Researcher: The target is bacterial acetoacetate decarboxylase: MTRYDFSRAVSAFYEMPTELTRDLLPRDLQPLEAHHGSSIFAVTAFDFTESAVGPYQEIVLAIIVPPLIESGGDFPKSAFYPFLLGTSTPEARAHAIERWHLPHFMADIAVDFAESDGTVNVSVREGDKPILDYSVTEHQWEEVDHLYQCHMKDDAGQYKVDIHMRGQFCEHEEERGTLDIHDHPMCEKLDASEIAAFPFRELWMKQGHQLFEELETLS

The starting nanobody is: QLQLVESGGGLVQAGGSLRLSCTASGFINYAGWFRQGPGKEREFVASILWNGGTTYYADSVKGRFTISRDNAKNTLYLQMNSLKSEDTAVYYCATFGPGRRGEGGDGFGFYWGKGTRVTVSS

Here is the predicted structure of the unmutated complex.
């Protein structure tokens, strides 16, 4: 197992048209629809405080997909395909690509987390060029242990990894957060006019960690 | 709220057949059948994606069970042939969220039906 400690993990989930996920997903991977014709774009930022490659920041752009449930396997809370990641250090970038086969933006990014009055504002940039901004609001906090499933595909194969996320957590559907998508290469396949302006679900975890199980080769 | 109702369970002789149905009150995207035998943990049986072209089966049922769906009726089926006493269980229909809070379930978790009992006698 591979451990990543974070002070913050901040996620927001937005509806978008299923037809627009085709350029974001591998051909043989289908999105999980919230309702007919509507898929889910997820954005997550981490402030990792400790890992095998030191502290770093990460942004994950993903589409929610059906989980792979196997005989004797655990039941994940959610499954996703990250179609593009960014990290604040080249060591974290190389680690993500080589260890996990994750699709990656090939320059360093920075993530700013600004907390005020029960809101965390996340600002993601490449140098002075904005990439995206979003916000998430707090709700009742509780200690949790959630299972997620990450799917990956590259030219060498298809993979999955099960991820345990533990920490202080809040989640709600009050649609109070925001999203601003800027003109940046990381967002070139996103159509901001077609993505919901408000998240239907907001997640915020503090003082937690990820435990990645072993990489599974699927094909 | 998403509701899942199973039907079609009952008592059947070994070697016989049953067809289970699961009717949903709303959209089904990824769904499947699970079962729990006496004194055992719940186990995966079969699953199917929205397009109906991708199916998965536990090794213990492969070749004997067939999962299908009828999207016009919001209904999931499990055709069970060549039944064995080991297939005796409560069979649960399940679908994987994401659901909004007002649509049943806990958001990004599985939504479960109440189950239907299948008893296979020798």
């Amino acid at each position: 197992m591979t451990r990543y400690d974070f002070s913050r993990a901040v996620s927001a989930f937005y509806e978008m048209p299923t037809e627009l996920t085709r350029d974001l997903l591998p051909r043989d991977l289908q999105p999980l629809e919230a309702h007919h014709g509507s898929s889910i774009f997820a954005v997550t930022a981490f402030d990792f405080t400790e890992s095998a490659v030191g502290p770093y920041q990460e942004i994950v752009l993903a589409i929610i997909v059906p989980p792979l449930i196997e005989s004797g396997g655990d039941f994940p809370k959610s499954a996703f395909y990250p179609f593009l990641l960014g990290t604040s250090t080249p060591e974290a970038r190389a680690h993500a690509i080589e260890r996990w086969h994750l699709p990656h933006f090939m320059a360093d990014i920075a993530v700013d987390f600004a907390e005020s009055d029960g809101t965390v504002n996340v600002s993601v940039r490449e140098g002075d060029k904005p990439i995206l901004d979003y916000s998430v609001t707090e709700h009742q906090w509780e200690e949790v242990d959630h299972l997620y499933q990450c799917h990956m595909k590259d030219d060498a194969g298809q993979y999955k990894v099960d991820i345990h996320m533990r920490g202080q957590f809040c989640e709600h559907e009050e649609e109070r957060g925001t999203l601003d998508i800027h003109d940046h290469p990381m967002c070139e396949k996103l159509d901001a006019s077609e993505i919901a302006a408000f998240p239907f679900r907001e997640l915020w975890m503090k003082q937690g960690h990820q435990l990645f199980e072993e990489l599974e080769t699927l094909s | 709220q998403l509701q899942l109702v199973e039907s079609g369970g009952g008592l059947v002789q070994a070697g016989g057949s049953l067809r289970l149905s699961c009717t949903a009150s709303g959209f089904i995207n990824y769904a499947g059948w699970f079962r729990q035998g006496p004194g055992k943990e719940r186990e995966f049986v079969a699953s199917i994606l929205w397009n109906g072209g991708t199916t998965y089966y536990a090794d213990s049922v492969k070749g004997r069970f067939t999962i299908s769906r009828d999207n016009a009726k919001n209904t999931l089926y499990l055709q069970m042939n060549s039944l064995k006493s080991e297939d005796t269980a409560v069979y649960y229909c399940a679908t994987f969220g994401p659901g909004r809070r007002g649509e049943g379930g806990d958001g990004f978790g599985f939504y479960w039906g109440k189950g239907t009992r299948v008893t296979v006698s020798s």

Modeller: All structures and binding effects here come from computation, not measurement.

Researcher: Numbering each chain sequentially, what does the binder mutation F27K do?

Modeller: Phe27 rests against target His35 and His36. With lysine, predicted binding is weaker, so the starting design remains the parent. The variant cannot be placed reliably, but a ring probably suits those histidines better than a flexible, charged chain.

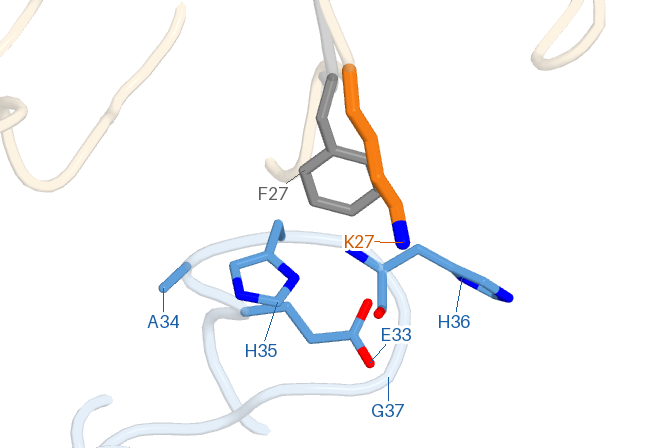
F27K laid onto the parent's pose near target His35 and His36, with the old side chain gray, the new one orange and target residues blue. Only one of the repeated predictions is pictured each time, with dashes for its possible hydrogen bonds; only those that persist from model to model count as bonds in the text.

Researcher: What about Y30I?

Modeller: Tyr30 contacts target Pro66 and Pro67, hydrogen-bonding to the latter's backbone. The modelled interface improves, and this variant becomes the parent. Ile30 keeps only Pro66, while binder Pro98 and Phe108 gain backbone hydrogen bonds to target Arg201 and Lys77, respectively. A smaller side chain may let the binder settle differently.

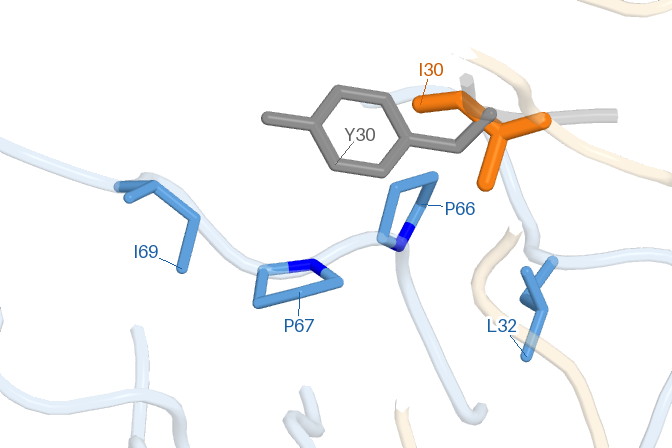
Y30I beside target Leu32, Pro66, Pro67 and Ile69.

Researcher: And P98W?

Modeller: Besides that backbone bond, Pro98 touches target Ala34 and Phe200. Tryptophan is predicted to be highly deleterious. No dependable pose emerges; the loop may need proline's compactness or rigidity.

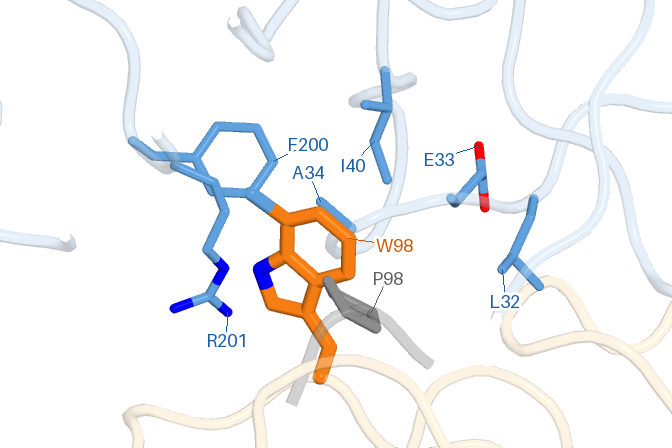
P98W among target Ala34, Ile40, Phe200 and Arg201.

Researcher: How does F110M fare?

Modeller: Phe110 lies against target Pro67, Ile69 and Phe75. Predicted binding is much weaker with methionine. Its placement is uncertain, but this nonpolar patch plausibly prefers a broad ring.

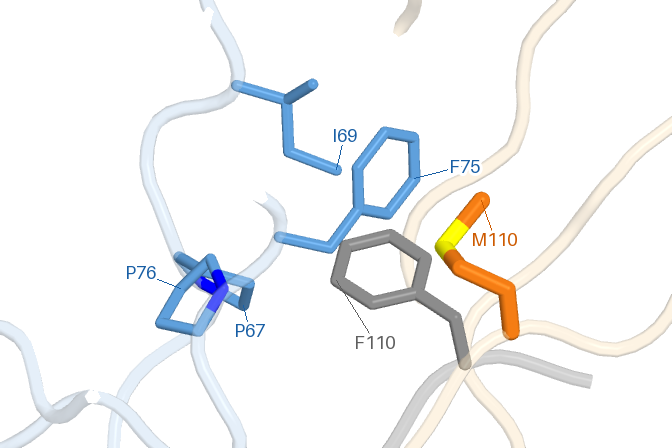
F110M with target Pro67, Ile69, Phe75 and Pro76.

Researcher: What happens with G99Y?

Modeller: Gly99 hydrogen-bonds through its backbone to target Arg201. The mutation is computed to be favorable and is kept. Tyr99 has no lasting target contact, though binder Trp50 gains a hydrogen bond to target Glu33 and binder Pro98 reaches target Ile40. The benefit may come indirectly, through loop shape.

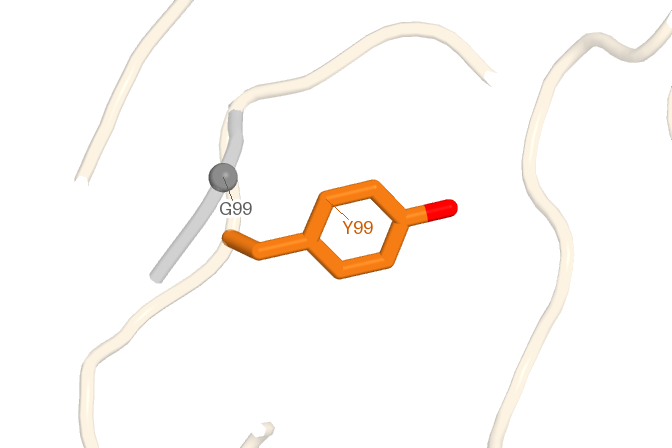
G99Y, with no target residue close enough to draw.

Researcher: Back at position 30, what does I30L do?

Modeller: In this parent, Ile30 touches target Leu32 and Pro66. Leucine is predicted to be beneficial and carries forward. It meets target Pro66 and Pro67, while binder Phe108 gains target Ile64. Branching farther from the backbone may fit the prolines better, without tyrosine's bulk.

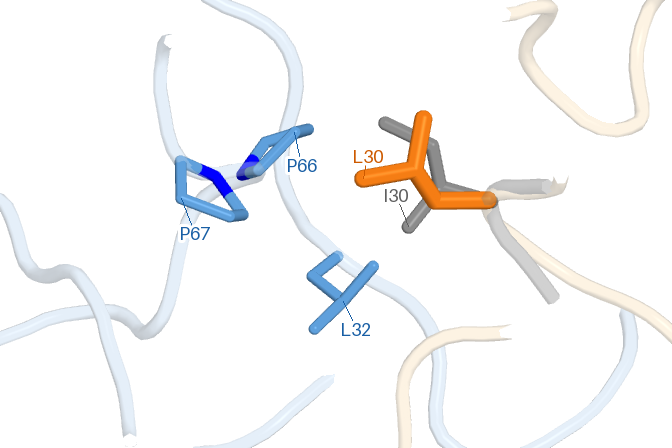
I30L beside target Leu32, Pro66 and Pro67.

Researcher: And F108M?

Modeller: Phe108 nestles among target Phe13, Ile64, Lys77 and Ser78. The modelled interface deteriorates, so phenylalanine stays. Methionine touches only target Leu32 and Ser78, and binder Gly109 loses its backbone hydrogen bond with target Lys77. A thinner side chain probably fills this site less well.

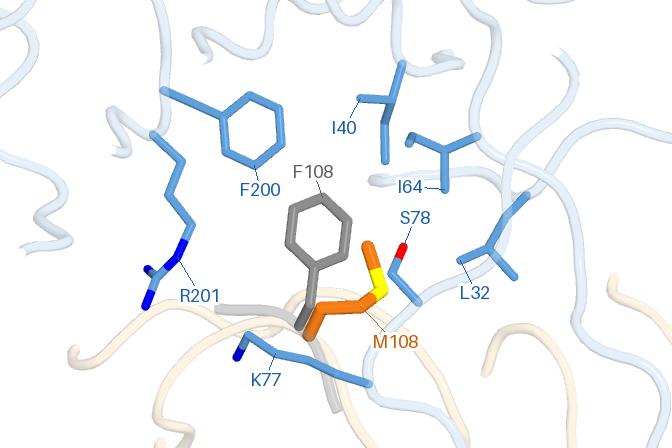
F108M among target Leu32, Ile64, Lys77 and Ser78.

Researcher: What comes of A31M?

Modeller: Ala31 makes no consistent contact with the target. Predicted binding is stronger with methionine, which joins the parent. Met31 makes none either, so direct contacts don't explain the gain. Elsewhere, binder Asn51 gains a backbone hydrogen bond to target Gln30 and binder Tyr56 meets target Leu68, perhaps reflecting repacking within the nanobody.

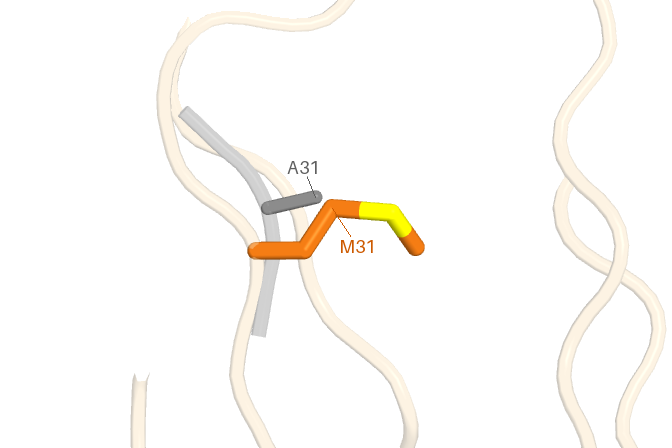
A31M, with no target residue near enough to show.

Researcher: How about Y99P?

Modeller: Tyr99 still has no steady partner on the target. Proline is predicted to be very harmful. It only grazes target Glu173, while binder Leu30 loses target Pro67 and the Asn51 bond disappears. Proline's constrained backbone may bend the loop unfavorably here.

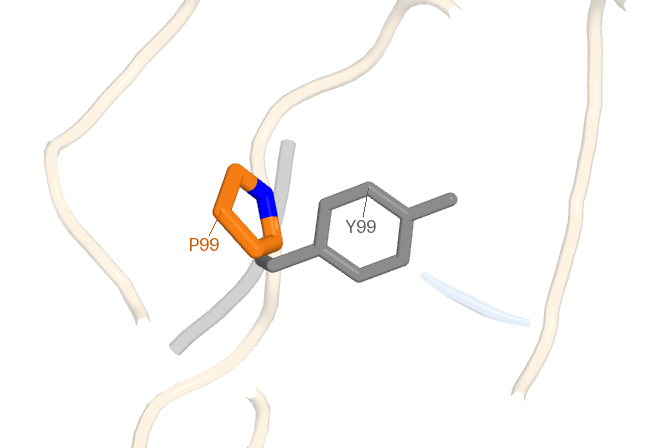
Y99P, with no target residue within drawing range.

Researcher: What does N51Q change?

Modeller: Asn51 has that backbone bond to target Gln30. Glutamine is predicted to be neutral, and the parent keeps asparagine. Gln51 makes the same bond, which presumably depends little on side-chain length.

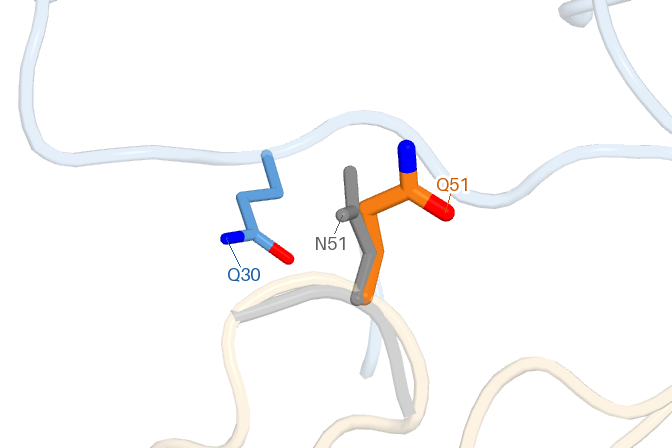
N51Q next to target Gln30.

Researcher: And F108Y?

Modeller: Phe108 now contacts target Phe13, Leu32, Ile40, Ile64, Ser78 and Phe200. Tyrosine is computed to be strongly unfavorable. It gives up all of these and touches only target Lys77. The largely nonpolar pocket probably cannot accommodate the added hydroxyl.

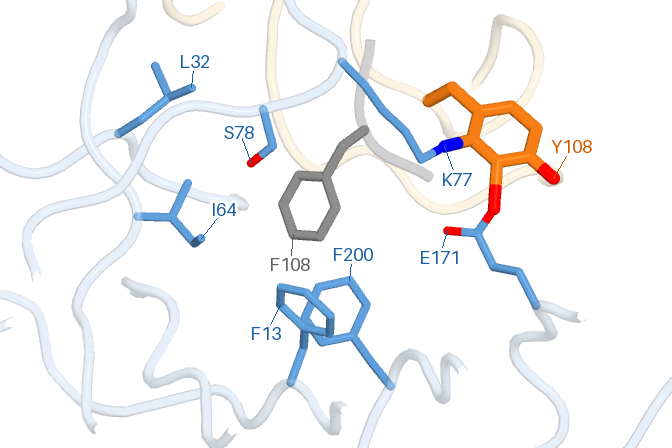
F108Y among target Phe13, Leu32, Ile64, Lys77 and Phe200.

Researcher: Next door, what about G107Y?

Modeller: Gly107 just brushes target Arg201. The modelled interface deteriorates sharply. Tyrosine lies against target Phe200 and Arg201, but binder Asn29 and Asn51 lose their hydrogen bonds to the target. The added bulk may shift the binder at the expense of contacts elsewhere.

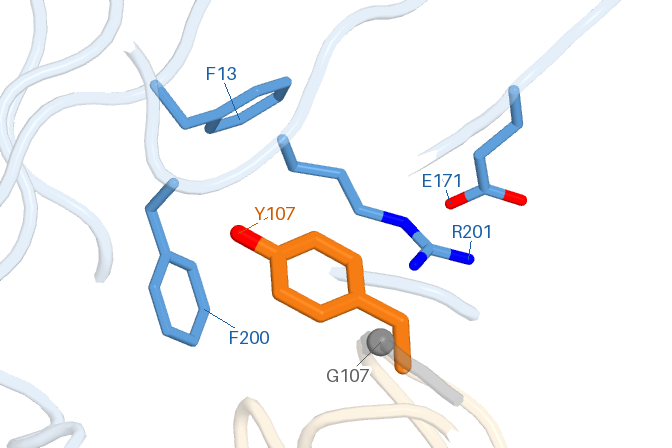
G107Y near target Phe13, Glu171, Phe200 and Arg201.

Researcher: How does N29K do?

Modeller: Asn29 touches target Leu32 and Glu33 and hydrogen-bonds to the Glu33 backbone. Lysine gives weaker predicted binding and is dropped. It keeps Leu32 and bonds to the backbones of target Glu33 and Ala34, but binder Pro98 loses its contacts with Leu32 and Ala34. The longer chain may crowd that proline away.

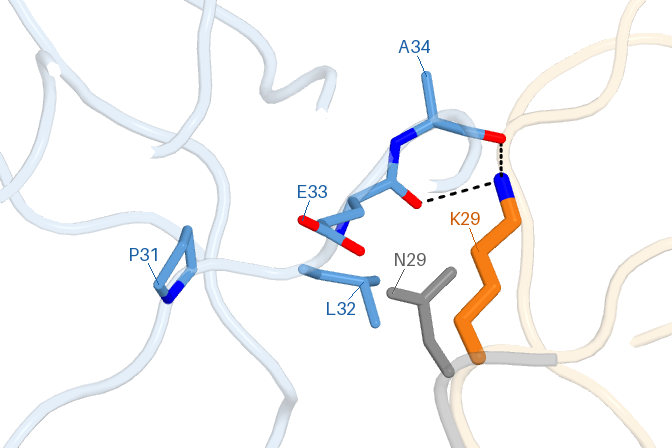
N29K beside target Pro31, Leu32, Glu33 and Ala34.

Researcher: What is the effect of G97Y?

Modeller: Gly97 makes only glancing contact with target Leu32. Tyrosine is predicted to be severely deleterious. Without a trustworthy pose the cause is unclear, though the loop may lack room for a ring.

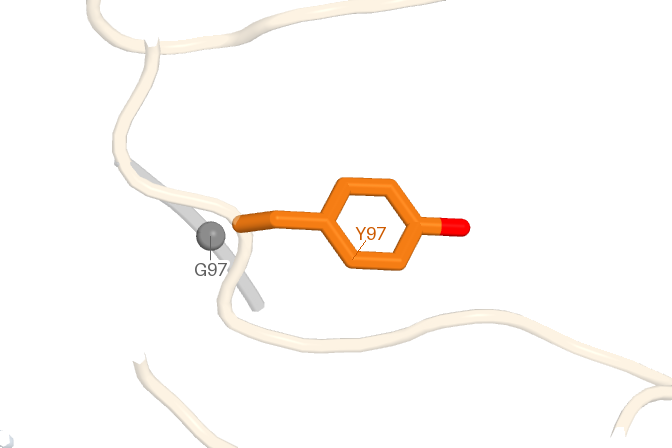
G97Y, with no target residue close enough to appear.

Researcher: And G107L?

Modeller: The parent's Gly107 lightly touches target Arg201. Predicted binding is far weaker with leucine. Like tyrosine, it reaches target Phe200 and Arg201, while hydrogen bonds elsewhere vanish, here from the backbones of binder Asn51 and Asp106. Both variants suggest that this position needs glycine's small size or backbone freedom.

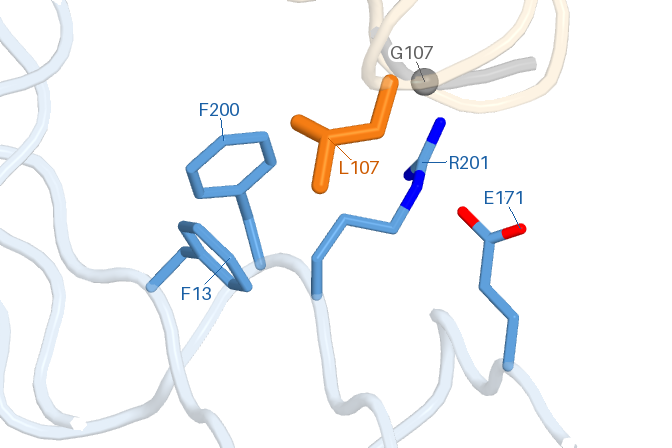
G107L near target Phe13, Glu171, Phe200 and Arg201.

Researcher: Which design ranks highest overall?

Modeller: The one carrying Y30L, A31M and G99Y, whose predicted binding is much stronger than the starting design's and whose interface is modelled with confidence. Its sequence is: QLQLVESGGGLVQAGGSLRLSCTASGFINLMGWFRQGPGKEREFVASILWNGGTTYYADSVKGRFTISRDNAKNTLYLQMNSLKSEDTAVYYCATFGPYRRGEGGDGFGFYWGKGTRVTVSS

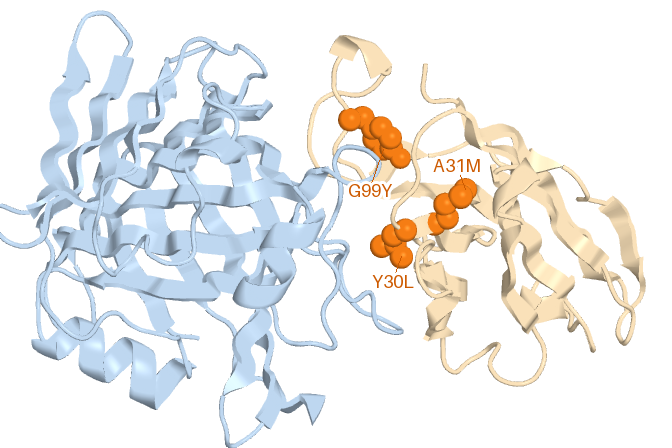
The whole final complex, with the target pale blue, the binder pale orange and side chains that differ from the start as orange spheres.

Researcher: What does this target want from a binder?

Modeller: The predictions favor phenylalanine at binder position 108, in the pocket around target Phe13, Ile64 and Phe200; at 110, against target Ile69 and Phe75; and at 27, beside target His35 and His36. They also favor a medium aliphatic leucine at 30 against target Pro67, a short polar asparagine at 29 bonding to the target Glu33 backbone, and a compact proline at 98. Binder Met31 and Tyr99 appear to help indirectly.

In the model, binder Phe34, Phe44, Phe96 and Trp112 extend the nonpolar surface, and salt bridges join binder Arg100 to target Glu15 and Glu175 and binder Asp106 to target Arg201, though no variant tests these positions.

The predictions argue against bulky replacements at binder positions 97, 98 and 107, proline at 99, lysine at 27 or 29, methionine at 108 or 110, and a hydroxyl on the ring at 108. As position 107 suggests, a new local contact is worth little if it unsettles the rest of the interface.